The target is the Defective in cullin neddylation protein from Aphidomorpha, or possibly one domain of it.

Target sequence: MGNCFSCLRSKSTTRSVANNSDNEGLNNVLDKTIEGLDSNDLNPPVMALSNGAHSAPVVSSVGSDNCGSLRSSFTCTRLTNIRLNNFSVKSFHTRVQKLFDIYRDPVEDLILIDGIERLCCDLQMSPEEFRILILAWKCDAHQMCRFTRSEFFNGCQTLQVDSISLMKTKLSDVANDLNYNTEEFKSLYRFTFKFGLDNAVGQRILPVDTAIVLWKLVFNVHEPAILERWLNFLESQDNIRGIPKDTWNMFLNFAESVSNGDLSNYDDTEAWPSVFDDFVEYENDQANQNISDKGNGKKHGGVL

Starting minibinder: MTKEEEKEFQEEILFYRIRGLMIALKEADAPEEDRKEMKKFLKFYKKLRKEGKVDIEKFRKQLREIVEKLKKKRK

A model of the two together, with the target as the first chain:
Amino acid sequence: MGNCFSCLRSKSTTRSVANNSDNEGLNNVLDKTIEGLDSNDLNPPVMALSNGAHSAPVVSSVGSDNCGSLRSSFTCTRLTNIRLNNFSVKSFHTRVQKLFDIYRDPVEDLILIDGIERLCCDLQMSPEEFRILILAWKCDAHQMCRFTRSEFFNGCQTLQVDSISLMKTKLSDVANDLNYNTEEFKSLYRFTFKFGLDNAVGQRILPVDTAIVLWKLVFNVHEPAILERWLNFLESQDNIRGIPKDTWNMFLNFAESVSNGDLSNYDDTEAWPSVFDDFVEYENDQANQNISDKGNGKKHGGVL
Amino acid sequence: MTKEEEKEFQEEILFYRIRGLMIALKEADAPEEDRKEMKKFLKFYKKLRKEGKVDIEKFRKQLREIVEKLKKKRK
């Protein structure tokens, strides 16, 4: 059966795929399909689009920085939590607004790229690192390279932080927790796609060069075995300029289905996005050529 | 929407209808012949879509015929 289907919630409610109790679901889908065809309905059907897969790559239980090696850092974490419990809502709001104002653009009421660089410097984090993506996620930021005042406040409120010191600690804790929480990782993974879109122009397709950067970023510590080969394929293909939402979401399913990097069991009769069929074909063609052709293909495939 | 954008959108919706049906057939443990018929239909649809040769109304008609056949079998 197609690996793109394994991530549906109904799988978790049945221990086997052979469950005839779903016959009412099939009748409903048959009826809805006829209704959609008769009406020329352009609304998406019940795609229950796999939410970026149930089985996001899971890092080992010890995958993050060894911040816990500092015994005093545990003590500081407890102290910080006690202080947060005692803060009034008005004082918290005021402190977060002052924090935003430190990084705010001189003209626009936004934190823009220069402010983000200053924020990252104070956090002792690279602007391109995973923990900054986590910050954007918690802010529900609508675009790269900016935070609105309301986004920043929402992120600080969700993280329960009102200082750079607390923010650094909390972002690191969340990054570590993602190693153990598949559902939170899937939430971050889905956010990353929409975060990369230029919403000001109504973009629905993620430019391929942006998608490549975001795939490398979102798979920070434990990347799928297939990831590097997939990204190299995308770079080699002049005709692939953008990544649709479905392709982004289904990549998580695809990566799990080939978790050892072995493409031999890929089934092109399953409902994969066609670009995965093309990738597997490309890989098979590369396997039929010697190493020198592979090296030349990378140079000739110079895509932006 | 432009004419080309509308065509692409209709092709995308049809692809998702096919996927939804294939999921439902698998979850219902439908006969293997019915699942294989859908797999062949999808493979042909993907091929023509890649070649830019999709006649959307023909494929909608074919999908309707498959669905009606499946509904008949379930009575």
């Amino acid at each position: 059966m197609g690996n793109c289907f394994s991530c549906l919630r109904s799988k978790s409610t049945t221990r086997s795929v052979a469950n005839n109790s779903d016959n009412e679901g099939l009748n409903n889908v048959l009826d809805k399909t006829i209704e959609g065809l008769d009406s020329n309905d352009l609304n998406p059907p019940v795609m229950a689009l796999s939410n970026g897969a149930h089985s996001a790559p899971v890092v080992s239980s010890v995958g993050s920085d060894n911040c816990g090696s500092l015994r005093s850092s545990f003590t500081c974490t407890r102290l910080t939590n006690i202080r947060l419990n005692n803060f009034s809502v008005k004082s918290f709001h005021t402190r977060v607004q002052k924090l935003f104002d430190i990084y705010r653009d001189p003209v626009e009421d936004l934190i823009l790229i220069d402010g983000i660089e200053r924020l990252c410097c104070d956090l002792q984090m690279s602007p391109e690192e995973f923990r900054i993506l986590i910050l954007a996620w918690k802010c529900d930021a609508h675009q790269m390279c900016r935070f609105t005042r309301s986004e920043f406040f929402n992120g600080c409120q969700t993280l329960q932080v009102d200082s750079i010191s607390l923010m650094k600690t909390k972002l690191s804790d969340v990054a570590n927790d993602l190693n153990y929480n598949t559902e939170e990782f899937k939430s971050l993974y889905r956010f990353t796609f929409k975060f990369g879109l230029d919403n000001a122009v109504g973009q629905r397709i993620l430019p391929v060069d942006t998608a490549i950067v975001l795939w490398k970023l979102v798979f920070n510590v434990h990347e799928p075995a297939i990831l590097e080969r997939w990204l190299n394929f995308l770079e080699s293909q002049d005709n692939i300029r953008g990544i649709p939402k479905d392709t982004w979401n289904m990549f998580l399913n695809f990566a799990e289905s080939v978790s050892n990097g072995d493409l031999s069991n890929y089934d092109d009769t399953e409902a994969w996005p066609s670009v995965f069929d093309d990738f597997v074909e490309y890989e098979n063609d590369q396997a039929n050529q010697n190493i020198s052709d592979k090296g030349n293909g990378k140079k000739h495939g110079g895509v932006l | 929407m432009t004419k080309e954008e509308e065509k692409e959108f209709q092709e995308e919706i049809l692809f998702y209808r096919i996927r939804g049906l294939m999921i439902a057939l698998k979850e219902a443990d439908a006969p293997e012949e019915d699942r294989k018929e859908m797999k062949k239909f999808l493979k042909f649809y993907k091929k023509l879509r890649k070649e830019g040769k999709v006649d959307i109304e023909k494929f909608r008609k074919q999908l309707r015929e498959i669905v009606e056949k499946l509904k008949k079998k379930r009575k």

All structures and binding effects described here come from computation, not measurement.

Binder K50 forms salt bridges with target D278 and E281, V67 rests on target L30, T33 and I34, and K71 meets target L30 and D31. Does K50→A + V67→L + K71→E render the binder less effective? Yes, it is predicted to be far less effective, with no reliable bound structure. Removing one positive charge and reversing another beside acidic residues may be responsible. The starting design remains the parent sequence, the best so far.

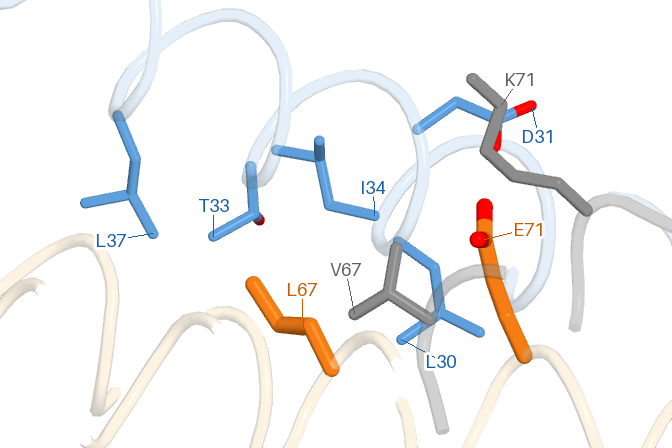
V67→L and K71→E near target L30, D31, T33 and I34, with old side chains gray, new ones orange and target residues blue. Here and below, any dashes link polar atoms that lie close in one sampled model; the discussion ignores those that don't recur across predictions.

Binder K26 touches target M1, L63 lies against target T33 and L37, and R64 contacts target L37 and pairs with its D38. What's the predicted effect of K26→E + L63→I + R64→E on binding? Strongly negative. The complex cannot be modelled with confidence. E64 could repel target D38, though the changes are not tested separately.

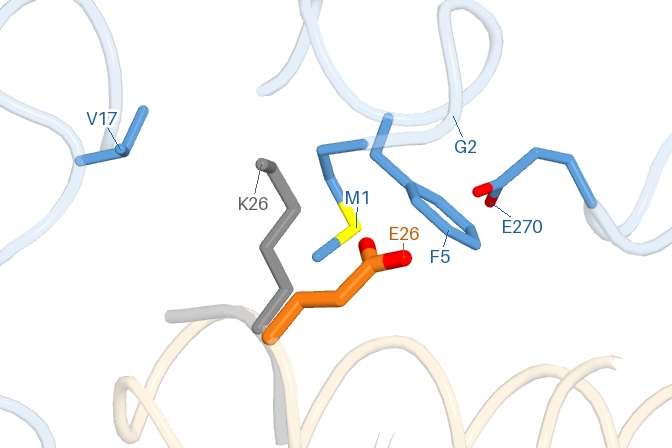
K26→E, laid onto the earlier design's pose, near target M1, G2 and F5.

How does L42→A, which trims a binder leucine resting on target A271, stack up against the parent sequence? Roughly level in predicted binding, so it is not kept. The alanine makes no lasting contact, while binder F15 gains one with target W272. The leucine appears dispensable here.

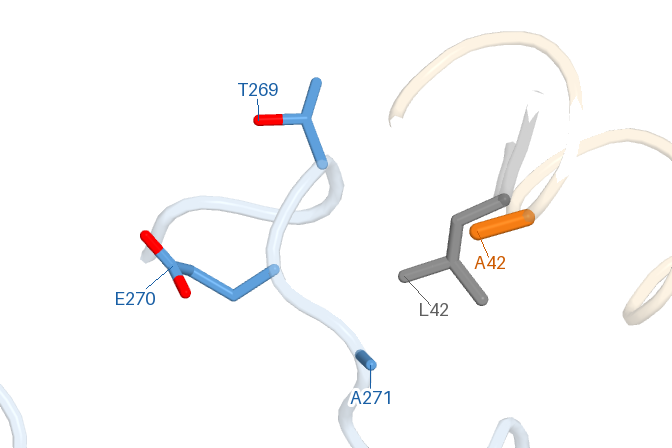
L42→A beside target T269, E270 and A271.

Binder I13 touches target L42 and P44, Y16 touches target P45 and D246, and R64 pairs with target D38. After I13→H + Y16→A + R64→K, does the binder bind more or less avidly? Less avidly, the prediction suggests. K64 keeps the salt bridge, but H13 and A16 find no stable partners. Lost packing on the target's proline-containing loop is a likely cause.

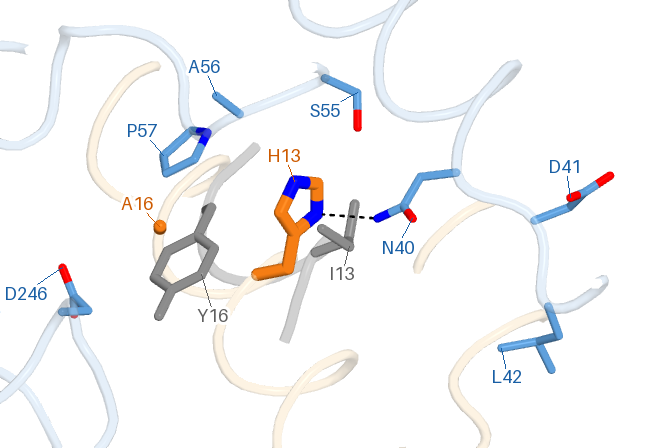
I13→H and Y16→A with target D41, L42 and D246.

Binder R19 pairs with target D246 and hydrogen-bonds to the backbone of target A271. Is binding impaired by R19→K? No, it is predicted to be preserved, and the parent sequence stays. The binder shifts, and the lysine reaches target D277 and the backbone of target D268 and E270. This acidic region seems to offer a positive side chain alternative partners.

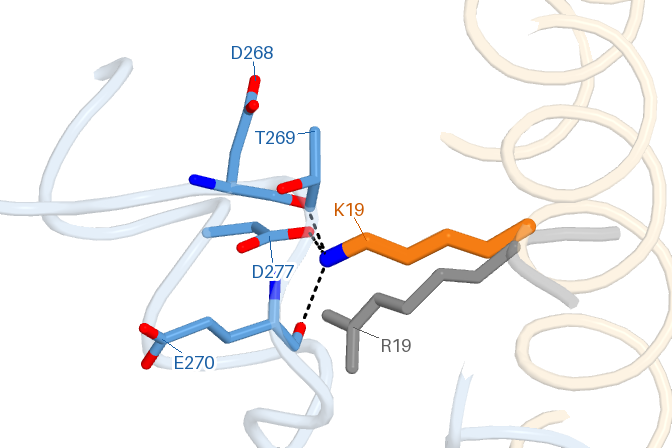
R19→K, with the old binder laid onto the new pose, near target D268, E270 and D277.

Does F15→W strengthen binding, given that binder F15 only grazes target D246, A271, W272 and P273? No, predicted binding gets weaker. The tryptophan hydrogen-bonds to D246 and packs against the other three, but binder R17 and R19 lose hydrogen bonds to the target backbone. The larger ring may gain its contacts at its neighbors' expense.

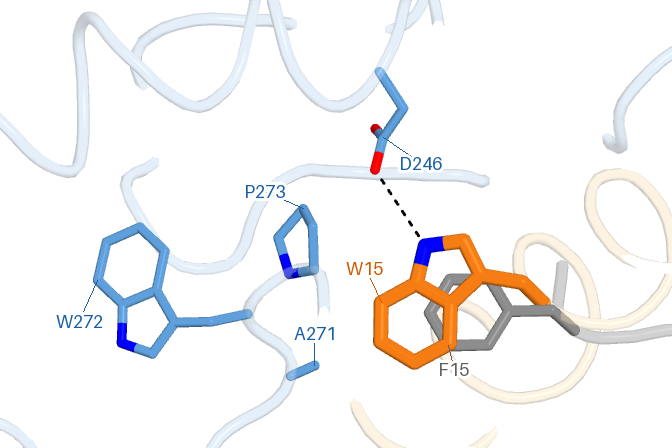
F15→W among target D246, A271, W272 and P273.

Binder F9 sits on target L42, G20 brushes target V29, and R74 touches target N23 and L26 while hydrogen-bonding to its N27. Does F9→L + G20→N + R74→F make the binder less effective? No, more effective by prediction, and this mutant becomes the parent sequence. L9 and F74 keep the contacts with target L42 and L26, respectively. N20 hydrogen-bonds to the backbone of target V46 and touches its M47. That added reach may help, but the credit belongs to the set.

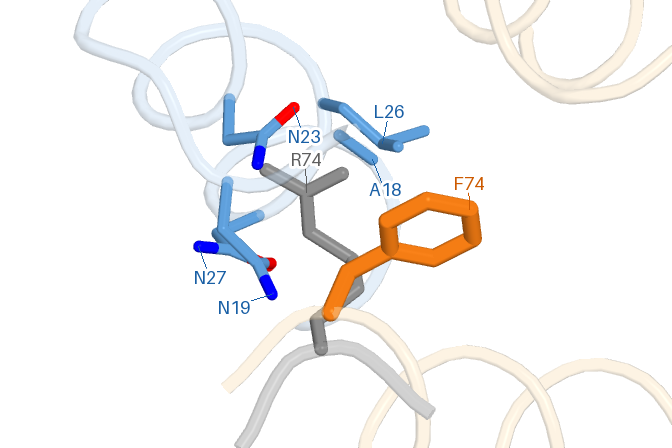
R74→F, with the old binder laid onto the new pose, near target N23, L26 and N27.

Binder E6 now touches target L42, N20 meets target V46 and M47, K50 pairs with target D278 and E281, and V67 covers target L30, T33 and I34. What does E6→I + N20→Y + K50→N + V67→T do to modelled binding? It harms it greatly, leaving no trustworthy pose. Lost salt bridges, crowding at position 20 or a polar threonine on a nonpolar patch could each contribute.

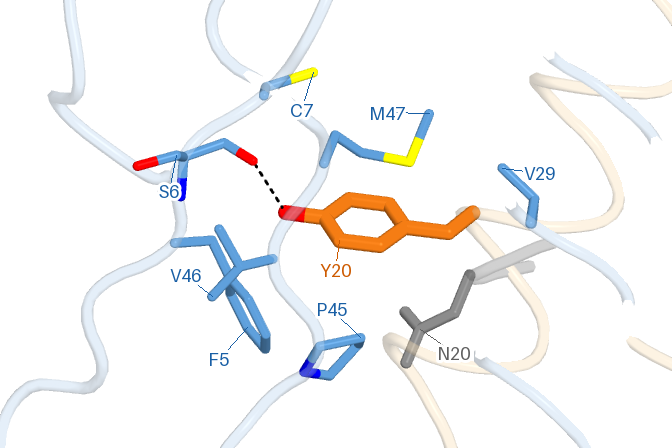
N20→Y near target V29, P45, V46 and M47.

How does L21→V, shortening a binder side chain that touches target L30, compare with the parent sequence? It comes out ahead in predicted binding and is carried forward. Valine keeps that contact and adds target T33, which binder V67 relinquishes. The compact side chain may fit more snugly against this target helix.

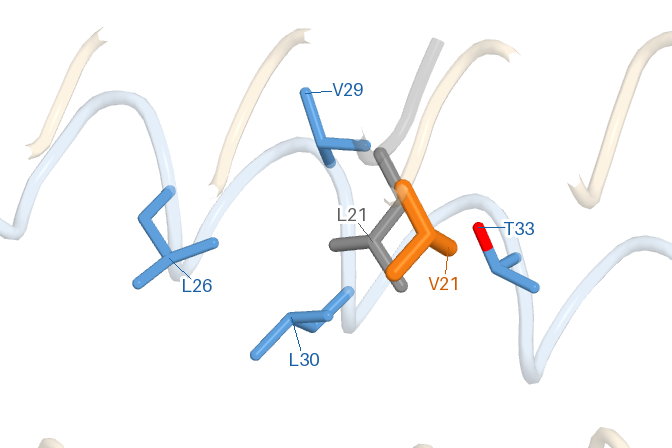
L21→V facing target L26, V29, L30 and T33.

Binder F15 now rests on target A271 and P273. After F15→I, is binding more or less avid? More avid, according to the prediction, so the change is kept. Isoleucine retains only the A271 contact, while binder E12 gains hydrogen bonds to target S274 and R17 regains one to the backbone of target D41. Together with the tryptophan mutant, this suggests that less bulk here lets neighbors settle better.

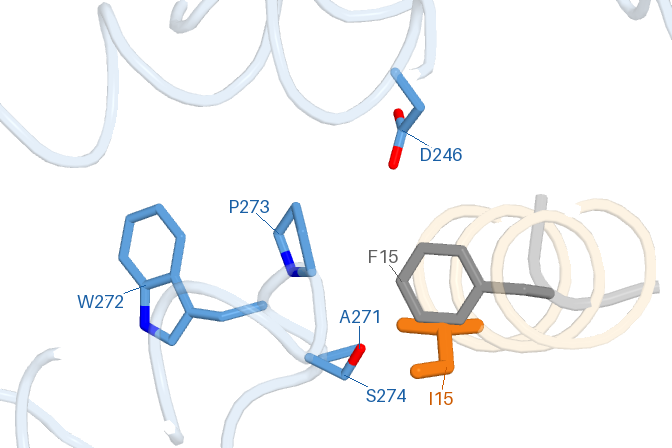
F15→I near target A271, P273 and S274.

Is binding impaired by R49→T, which replaces a binder arginine hydrogen-bonded to target S274? Yes, severely in the prediction, which yields no dependable complex. Threonine is probably too short to make that bond, and it offers no positive charge to the nearby acidic residues.

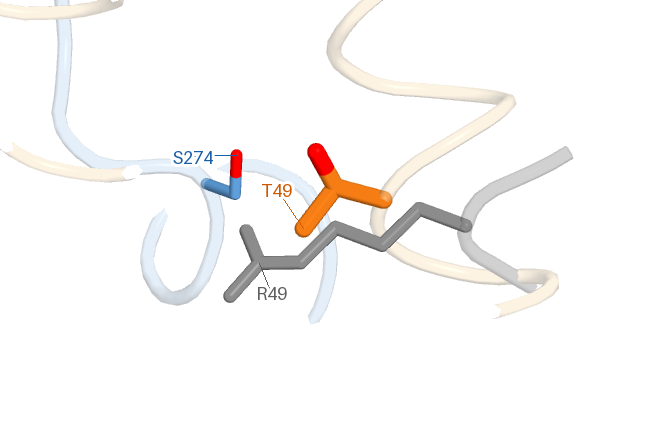
R49→T opposite target S274.

Binder Q10 touches target L42, L14 skims target L37, K71 meets target L30 and D31, and F74 meets target L26 and N27. Does Q10→L + L14→M + K71→L + F74→M strengthen binding? No, computed binding gets much weaker. The new residues largely keep the old packing, but the salt bridge to target D31 disappears, as does that between binder K39 and target E270. These lost charge pairs may explain part of the drop.

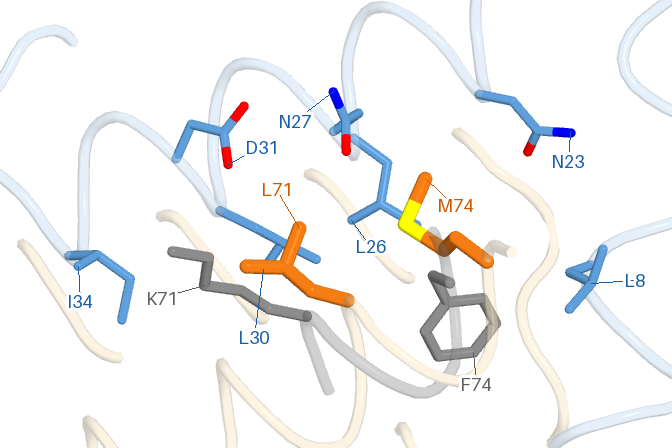
F74→M and K71→L along target N23, L26, N27, L30 and D31.

Does L63→R, at a binder leucine lying against target L37, leave the binder less effective? Yes, far less effective as modelled. The arginine loses that contact and scarcely reaches target I34, while the binder shifts and sheds hydrogen bonds elsewhere. A long, charged side chain seems ill suited to this nonpolar spot.

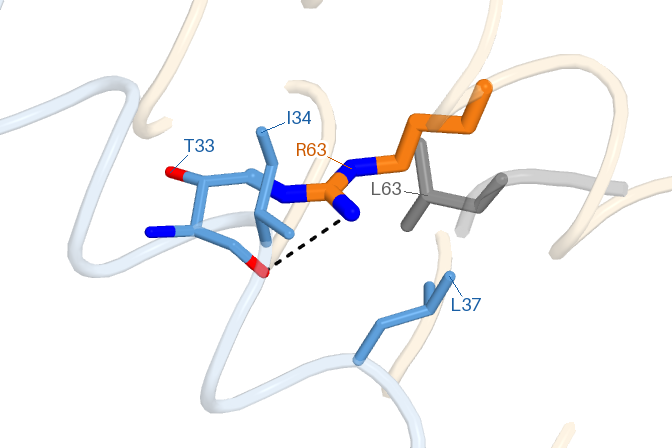
L63→R near target T33, I34 and L37.

Binder E27 has no regular partner, L63 touches target L37, V67 touches target L30 and I34, and F74 touches target L26 and N27. What's the predicted effect of E27→K + L63→F + V67→L + F74→Y? Negative. K27 hardly reaches target D22, F63 adds target T33, L67 trades target L30 for T33, and Y74 keeps the old contacts. Binder E12 and R49 lose side-chain hydrogen bonds to target S274, perhaps because the added bulk alters the fit.

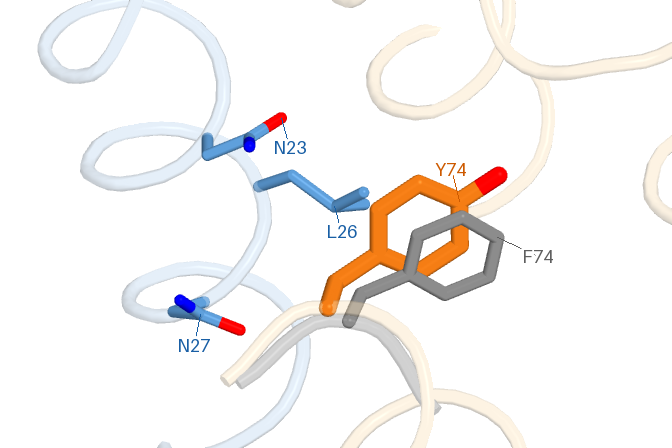
F74→Y beside target N23, L26 and N27.

Binder E8 lacks a lasting contact, I13 touches target L42 and P44, R17 meets target G36, L37 and the D41 backbone, and R64 meets target I34, L37 and D38. Where does E8→I + I13→M + R17→L + R64→K stand against the parent sequence? Ahead of it in predicted binding, and it takes over. I8 reaches target I205 and P244, M13 spreads along target L42 through P45, and L17 covers target T33, L37 and P45. K64 preserves the arginine's contacts. Broader nonpolar packing probably drives the gain, though no change is isolated.

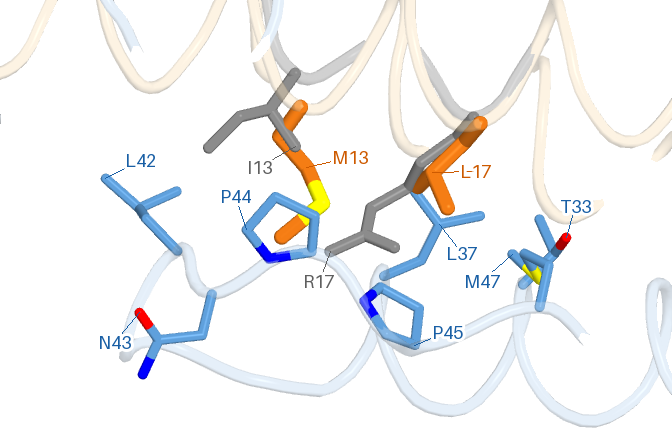
R17→L and I13→M against target T33, L37 and L42 through P45.

Binder E5 touches target I205, L42 rests on target E270 and A271, and R60 hydrogen-bonds to the backbone of target G36, L37 and S39. Does the binder hold on more or less avidly after E5→L + L42→N + R60→E? Less avidly, the computation indicates. L5 still touches target I205, and N42 adds bonds to the backbone of target T269 and E270. Glutamate cannot donate the arginine's hydrogen bonds, a plausible reason for the decline.

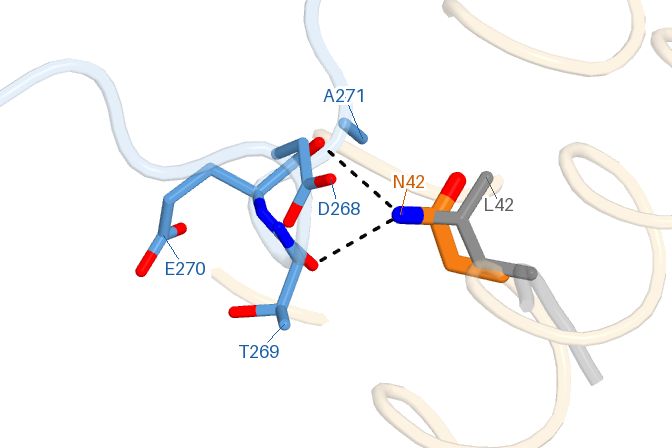
L42→N beside target T269, E270 and A271.

Is binding impaired by E5→D, which shortens the binder's acidic side chain on target I205? No, it is expected to be preserved, and the parent sequence stands. Aspartate makes the same contact, so length seems to matter little here.

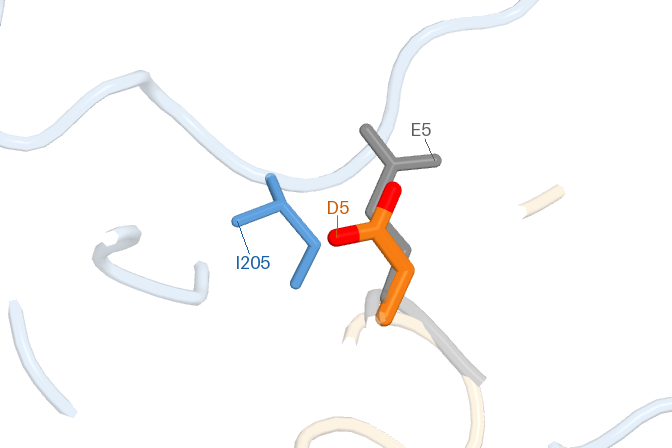
E5→D next to target I205.

Which design is best overall? The one carrying E8→I + F9→L + I13→M + F15→I + R17→L + G20→N + L21→V + R64→K + R74→F. It is predicted to bind far better than the starting design, through a confidently modelled interface.

Final sequence: MTKEEEKILQEEMLIYLIRNVMIALKEADAPEEDRKEMKKFLKFYKKLRKEGKVDIEKFRKQLKEIVEKLKKKFK

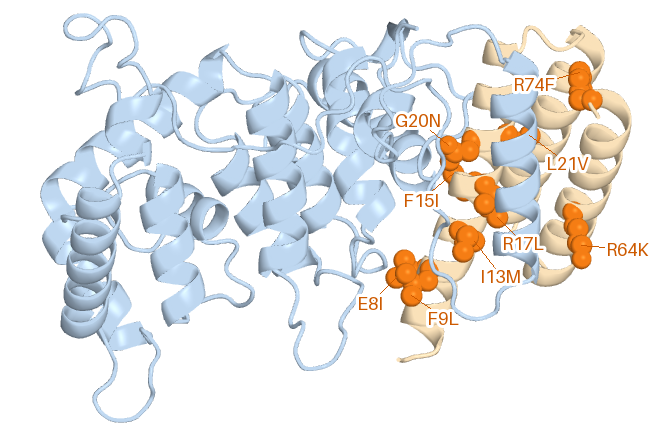
The whole final complex, with the target pale blue, the binder pale orange and side chains that differ from the start as orange spheres.

What does this target want from a binder? The predictions favor nonpolar coverage of the target helix bearing L26, L30, T33, I34 and L37, supplied by binder L17, V21, L63, V67 and F74. They also favor binder M13 and Y16 on the target's L42 to P45 loop, and I8 and L9 by target I205. The clearest gains from single changes come from smaller, branched side chains at binder positions 15 and 21.

Around this packing, the predictions favor positive side chains. Binder R19, K39, K46, R49 and K50 face the target's acidic residues from D246 to E281, K64 and K71 pair with target D38 and D31, and R60 bonds to the target backbone. They disfavor tryptophan at binder position 15, threonine at 49 and arginine at 63. Removing or reversing the positive charge at 50, 60, 64 or 71 also looks risky, although that evidence comes only from combined changes.